# Mutating a nanobody against a DUF952 protein

The target is a DUF952 domain-containing protein from Chloroflexota: MGIILHITSQATWEAARAAGSYQADTLATEGFIHCSTPTQVIGVANGRFRGQTGLTLLCIEETRVRAAVRYEDCDETGQQFPHIYGPLNLDAVTQALPFPPQADGTFALPPLVPSQRGDEAA

The starting binder is a 118-residue nanobody: QVQLVESGGGLVQPGGSLRLSCVASGFTLRRGIMNWFRQAPGKEREFVAGVKLFDGNTYYADSVKGRFTVSRDDAKNTVYLQMNSLKPEDTGVYYCKRSLWLTGDDLWGQGTQVTVSS

Structure prediction before any mutation:
């Protein structure tokens, strides 16, 4: 059981809350929603989202996700990333955290609420 | 230098068929996702179809399901779009795009014109 993370815009997240489910644009164009583990997300943020404002980090309890979750290495980076193959049910989202860039455009991982396993000691 | 080059467009009557090719140079089609987009005059580009290069799974916009098929030939470093049962609303410039998630680098081809009219 663990937390997986998804970077999206605040506007997209607000629209999803109103609609009752979250459907990233990539669900239509790629067939899944891109997620990251806590150790992966900053690399993605710095590579793909550098300097972008208005972002929200969704903290997702993987075991609450109704769609299939697969760990895949699309880019042949040597890392397997969690992918959600379907709409994201909102009751799987445990936090939605502001995710602003630092002054140099890079990102730092905000404090996360530990999963039900209480794994904050690391 | 990396690039994508589309070809195979042309003029075709409604109900006809075309096969578009997207040839990659400077890299191997193993990484990321390859999508086809199209753009009609005065409209925004829209997603048509794609393939996940790492596993070969294909996916399609609702407007083209059952009529269009994506395939690939790794020996030729090429992705194809087979377009059957063409309609006038399929008219536009067709672009292929390779997307890498981690870097955010998108690579676009130059486009190939498809015109469906009687």

The target site includes a stretch from T26 to H34, a patch formed by V44, G47, R48 and F49, an acidic run from E72 to T77, and Y85. Numbering is sequential along each chain and follows no antibody scheme.

The structures and binding effects described here, however plausible, are computed rather than measured. Each step mutates the reference, meaning the best binder so far, and is compared with it.

## Step 1: K52->R

What would you expect from K52->R in CDR2?

Prediction: Stronger binding, probably. Both side chains lie against target F32, but arginine trades lysine's hydrogen bond to target Y85 for one to the backbone of target E30. Its longer reach and extra donors may suit that backbone oxygen. R52 joins the reference.

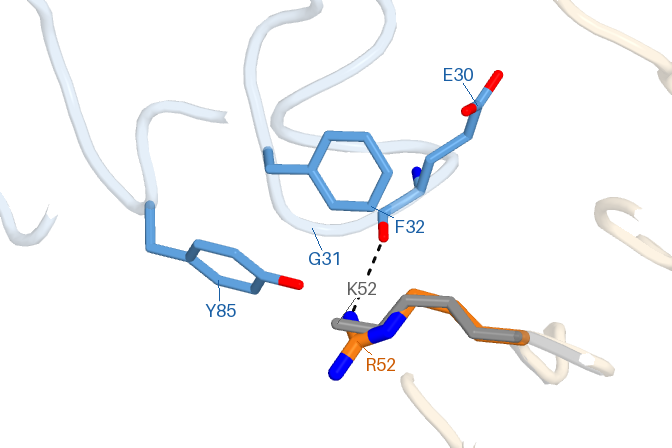
K52->R beside target E30, G31, F32 and Y85, with the old side chain gray, the new one orange and target residues blue. Each close-up shows one of several predicted models, with close polar atoms joined by dashes; the text counts only contacts that most of the models share.

## Step 2: R30->E and W101->S

Good or bad for binding: R30->E in CDR1 with W101->S in CDR3?

Prediction: Very bad. Binder position 30 exchanges a salt bridge with target E76 for a like-charge pairing. S101 keeps the backbone hydrogen bonds and adds a bond to target D75, but lacks tryptophan's packing against target H34, V44 and R48. Either mutation could be responsible.

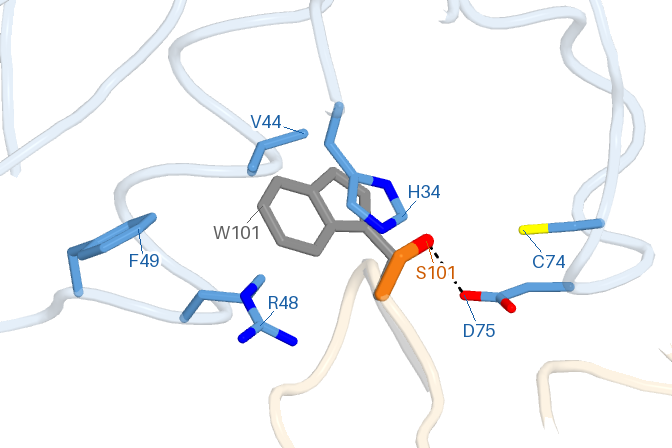
W101->S among target H34, V44, R48 and D75.

## Step 3: R31->K and D55->Y

Is R31->K in CDR1 with D55->Y in CDR2 deleterious to binding?

Prediction: Yes, severely. In the reference, R31 rests against target D75 and E76, while D55 sits near target E72. The variant cannot be placed reliably on the target, so its contacts offer no explanation.

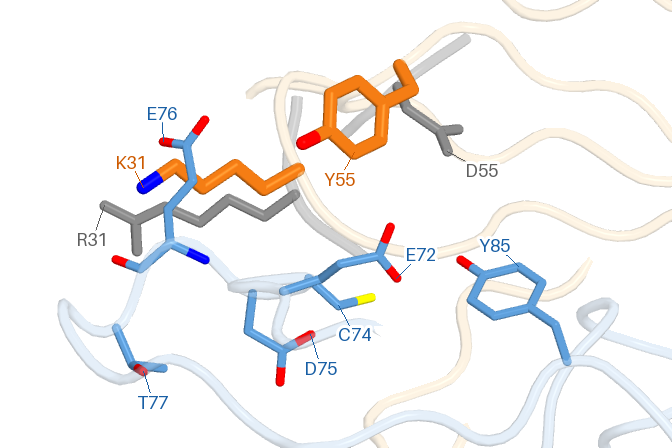
R31->K and D55->Y laid onto the reference pose, near target E72, D75 and E76.

## Step 4: N35->S and F54->G

With N35->S in CDR1 and F54->G in CDR2, would the binder hold the target more firmly?

Prediction: No, far less firmly. The shorter serine loses asparagine's hydrogen bond to the backbone of target T29, and glycine removes the ring covering target F32, E72 and C74. Binder R52 and Y59 also lose bonds to the target backbone, suggesting that the disturbance spreads.

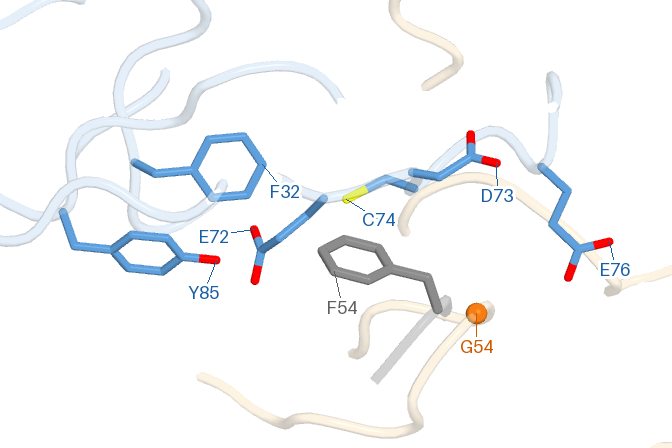
F54->G near target F32, E72, C74 and E76.

## Step 5: F54->W and D106->E

Would you expect F54->W with D106->E to help the binder engage the target?

Prediction: No, engagement seems unaffected. Tryptophan covers target F32, E72 and C74 just as phenylalanine does, so either ring appears to serve. Position 106, in CDR3, makes no lasting contact with either acid in place. The reference stands.

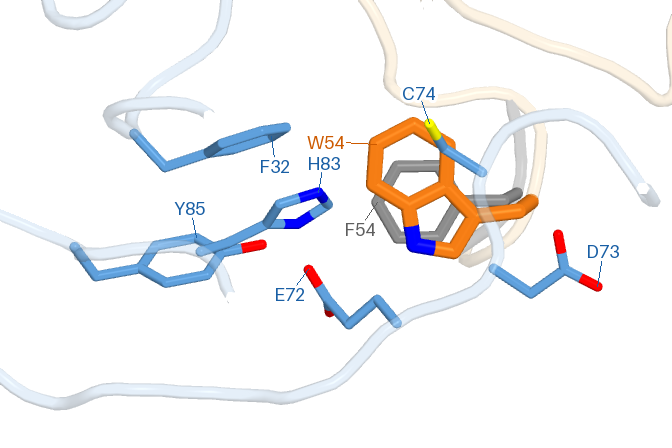
F54->W beside target F32, E72 and C74.

## Step 6: I33->V

What verdict would you give I33->V in CDR1?

Prediction: Neutral; binding is flat. Valine, one carbon smaller, still meets target E30 but no longer reaches target C74, a contact that seems dispensable. The reference keeps I33.

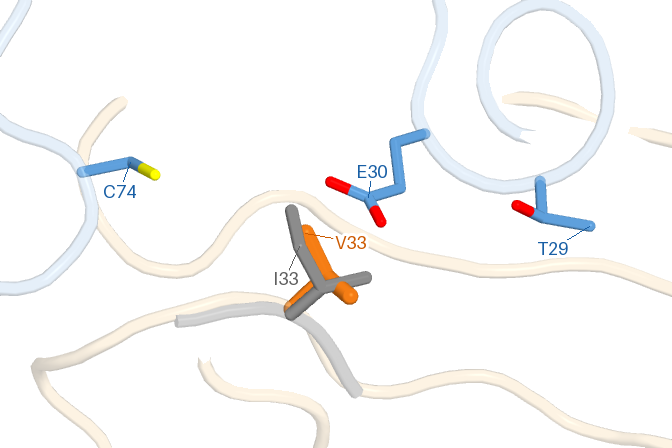
I33->V near target T29, E30 and C74.

## Step 7: N35->R

What would you expect if the binder carried N35->R?

Prediction: Weaker binding, likely. Arginine forms a salt bridge with target E30 and a hydrogen bond to target T29. However, both position 35 and binder Y59 lose their bonds to that threonine's backbone. The added bulk may disrupt more than the charge pair repays.

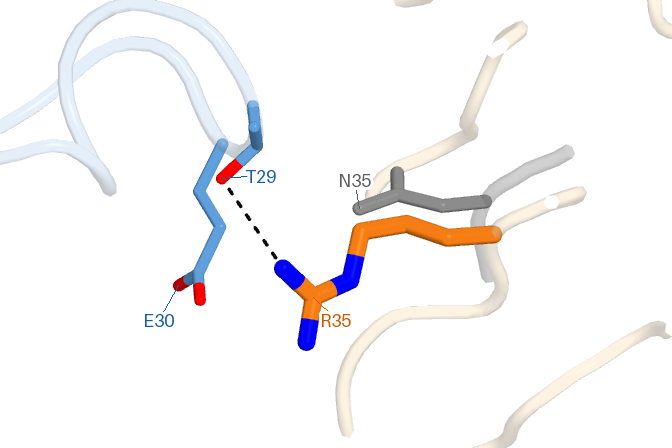
N35->R beside target T29 and E30.

## Step 8: G32->Q and S99->E

Good or bad for binding: G32->Q in CDR1 with S99->E in CDR3?

Prediction: Very bad. Glycine's backbone hydrogen bond with target C74 disappears, and glutamine only grazes that loop. Position 99, previously without a stable contact, now puts a negative charge near target E30. Repulsion is a plausible cause, though the two effects are not separated.

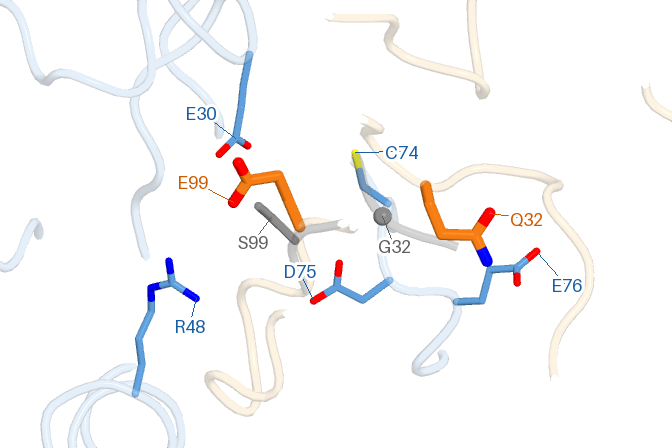
G32->Q and S99->E near target E30, C74 and E76.

## Step 9: R30->H

Is R30->H deleterious to binding?

Prediction: No, it is neutral. Histidine stays against target E76 and replaces the salt bridge with a hydrogen bond, so a full positive charge seems unnecessary here. The reference retains R30.

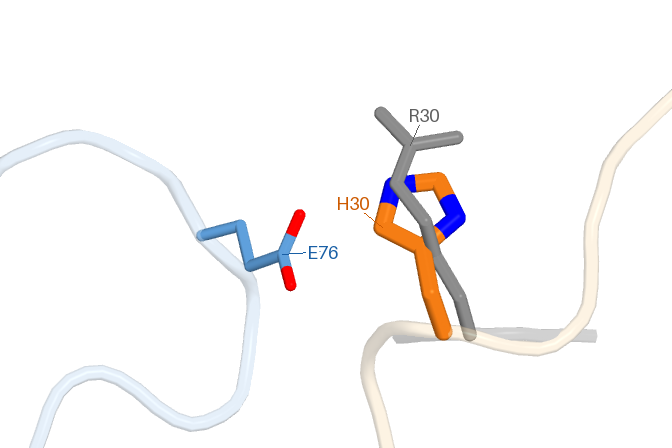
R30->H beside target E76.

## Step 10: G32->H

Would G32->H give the binder a firmer hold?

Prediction: No, it holds about as firmly as before. The backbone bond with target C74 is lost, but binder R31 gains hydrogen bonds to target D73 and E76, perhaps compensating. Losing that bond alone therefore seems insufficient to explain step 8. The reference keeps G32.

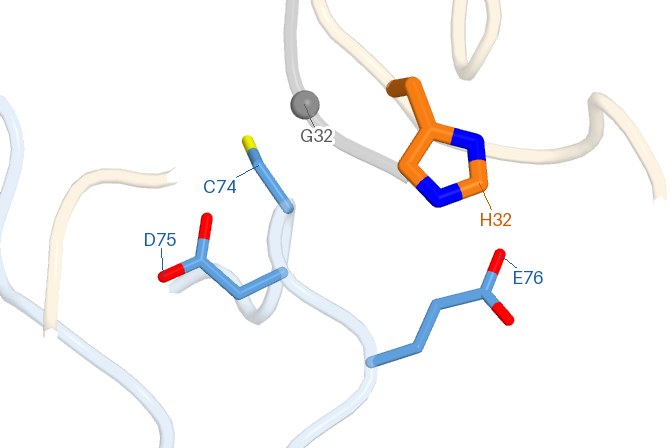
G32->H near target C74, D75 and E76.

## Step 11: D55->N and D105->E

Would you expect D55->N with D105->E to help engagement?

Prediction: Yes, it should help. Aspartate 55 places a negative charge beside target E72, whereas asparagine, similar in size but neutral, hydrogen-bonds to it. Position 105, in CDR3, has no persistent contact before or after. Relief of repulsion is the likelier explanation, although neither mutation is tested alone. Both enter the reference.

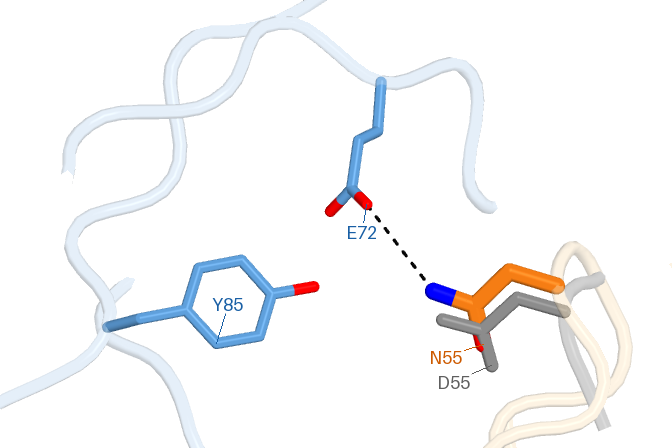
D55->N beside target E72 and Y85.

## Step 12: I33->V, F54->W and D106->E

What verdict would you give I33->V, F54->W and D106->E together?

Prediction: Favorable; binding goes up. V33 still meets target E30, W54 covers target F32, E72 and C74, and E106 has no regular partner. Binder N55 even loses its hydrogen bond. The contacts do not explain why mutations that are neutral in steps 5 and 6 help here. All three are carried forward.

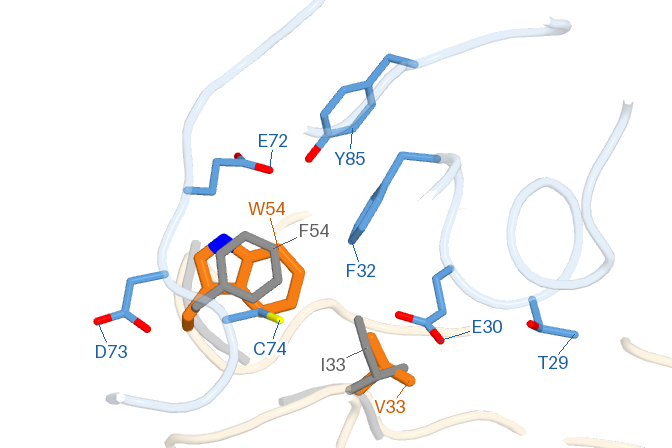
F54->W and I33->V near target E30, F32, E72 and C74.

## Step 13: G32->K and Y59->R

What would you expect from G32->K combined with Y59->R in CDR2?

Prediction: Much weaker binding, likely. Lysine gains a salt bridge with target E76 but loses the backbone bond with target C74. Arginine gives up tyrosine's hold on target T29, bonding instead to the backbone of target L27 and A28. Binder R30, R31 and F37 also lose packing, so the new polar contacts may come at the expense of fit.

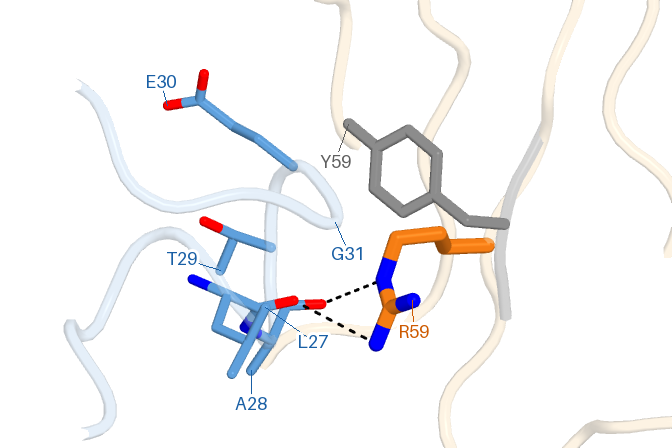
Y59->R along target L27 to G31.

## Step 14: G32->R, N35->Y and N55->L

Good or bad for binding: G32->R, N35->Y and N55->L?

Prediction: Very bad. Arginine bonds to the backbone of target C74 and D75 and pairs with target E76, replacing glycine's backbone link. Tyrosine bonds to target E30 instead of the T29 backbone, and leucine loses a faint contact with target E72. Crowding at binder positions 32 and 35 is possible, but no single mutation can be blamed.

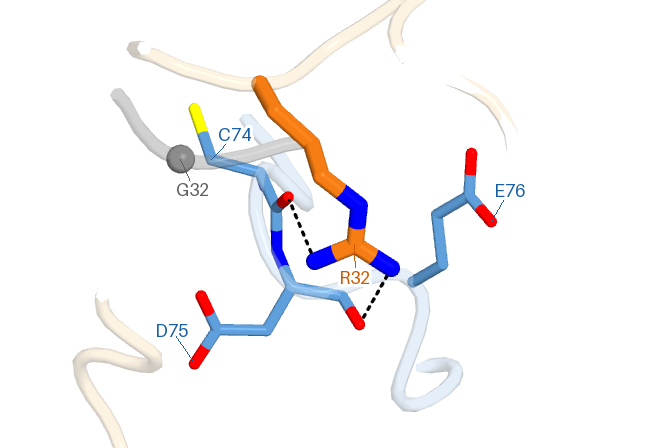
G32->R near target C74, D75 and E76, with the old binder laid onto the new pose.

## Step 15: G32->F and L100->P

Is G32->F with L100->P in CDR3 deleterious to binding?

Prediction: Yes, strongly. Phenylalanine keeps the backbone bond with target C74 and leans on target D75. Proline, like leucine, only brushes target R48 and D75. These contacts explain little, although proline's rigid backbone might strain the loop carrying binder W101.

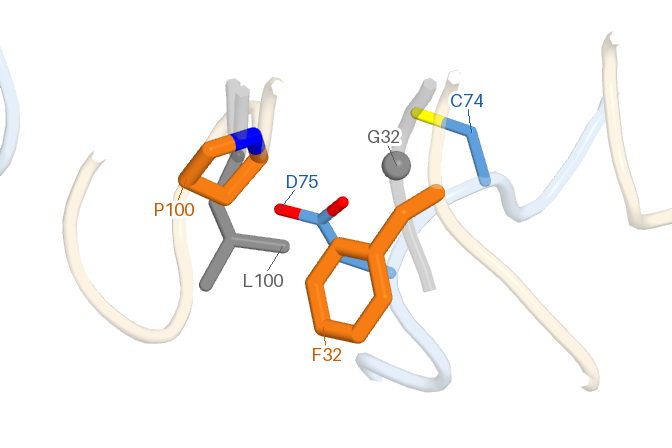
G32->F and L100->P near target C74 and D75.

## Step 16: W54->G, S99->G and L100->R

With W54->G, S99->G and L100->R, would the binder hold on more firmly?

Prediction: No, far less firmly. Position 54 loses all its packing against target F32, E72 and C74. G99 merely skims target D75, while R100 gains a bond to that residue's backbone. As in step 4, the missing ring is a reasonable suspect, though again it is not the only change.

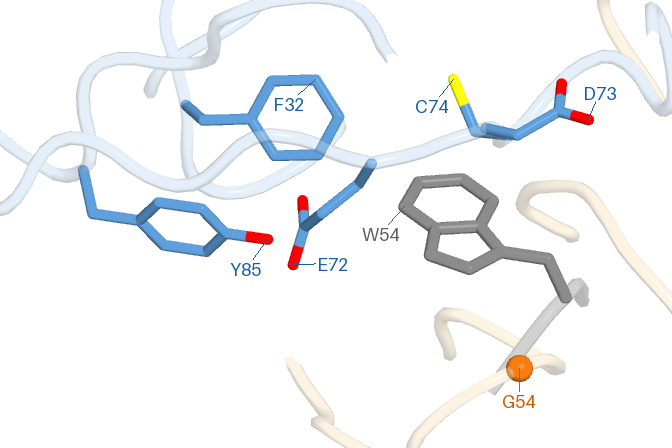
W54->G beside target F32, E72 and C74.

## Step 17: G104->M

Would you expect G104->M in CDR3 to help engagement?

Prediction: No, engagement seems unaffected. Methionine settles against target R48, which glycine hardly reaches. Ordering a flexible side chain may cost about as much as the contact provides. The reference is unchanged.

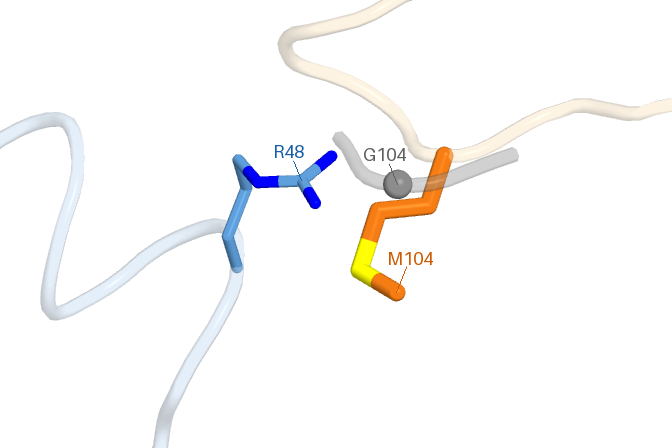
G104->M beside target R48.

## Step 18: Y59->K

What verdict would you give Y59->K?

Prediction: Unfavorable; binding goes down. Tyrosine lies across target T29 and E30 and hydrogen-bonds to the threonine's backbone. Lysine shifts to target A28 and G31 without that bond. This suggests that the surface suits a flat ring tipped with a hydroxyl better than a flexible, charged chain.

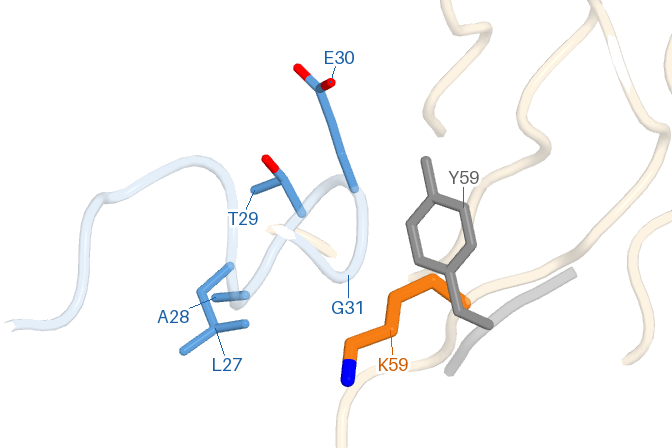
Y59->K near target A28, T29, E30 and G31.

## Step 19: R30->S and R52->K

What would you expect from R30->S together with R52->K?

Prediction: Much weaker binding, likely. Serine hydrogen-bonds to target E76 but loses the packing and salt bridge. Lysine bonds to target Y85 in place of the E30 backbone. Reversing step 1 probably contributes, while serine's share is unknown.

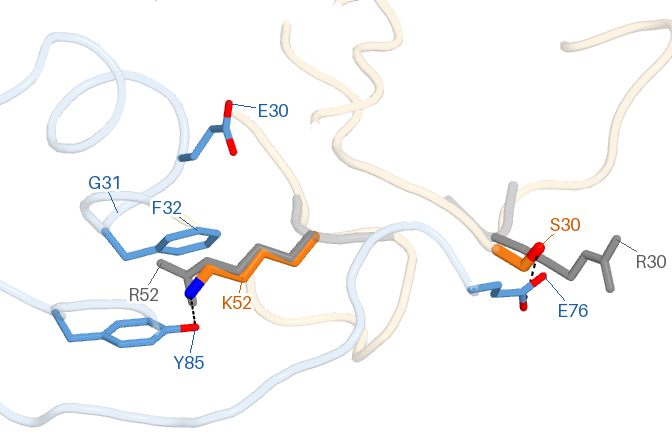
R52->K and R30->S near target E30, F32, E76 and Y85.

## The resulting design

The best design is the reference from step 12, predicted to bind far better than the start. It carries I33->V, K52->R, F54->W, D55->N, D105->E and D106->E.

Its sequence is: QVQLVESGGGLVQPGGSLRLSCVASGFTLRRGVMNWFRQAPGKEREFVAGVRLWNGNTYYADSVKGRFTVSRDDAKNTVYLQMNSLKPEDTGVYYCKRSLWLTGEELWGQGTQVTVSS

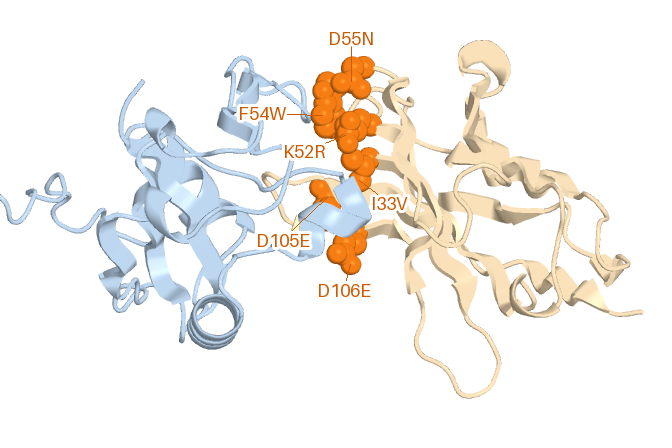
The whole final complex, with the target pale blue, the binder pale orange and side chains that differ from the start as orange spheres.

## What this target wants

In CDR2, the predictions favor arginine at 52, reaching the backbone of target E30, and an aromatic ring at 54 over target F32, E72 and C74. They also favor neutral asparagine over aspartate at 55, beside target E72. Binder N35 and Y59 anchor the backbone of target T29. Single mutations support the choices at 35, 52 and 59, whereas those at 54 and 55 rest on combinations.

In the modelled CDR3, W101 supplies a broad ring against target H34, V44 and R48, and L102 adds hydrophobic packing, with both making backbone hydrogen bonds. In CDR1, R31 lies along the acidic loop, position 30 accepts arginine or histidine against target E76, and 33 accepts isoleucine or valine. Position 32 tolerates glycine or histidine; other residues there fare badly, but only ever appear alongside further mutations.

The predictions argue against putting acids beside target E30, E72 or E76, stripping the binder's rings at 54, 59 or 101, and disturbing its bonds to the target backbone for the sake of a new salt bridge.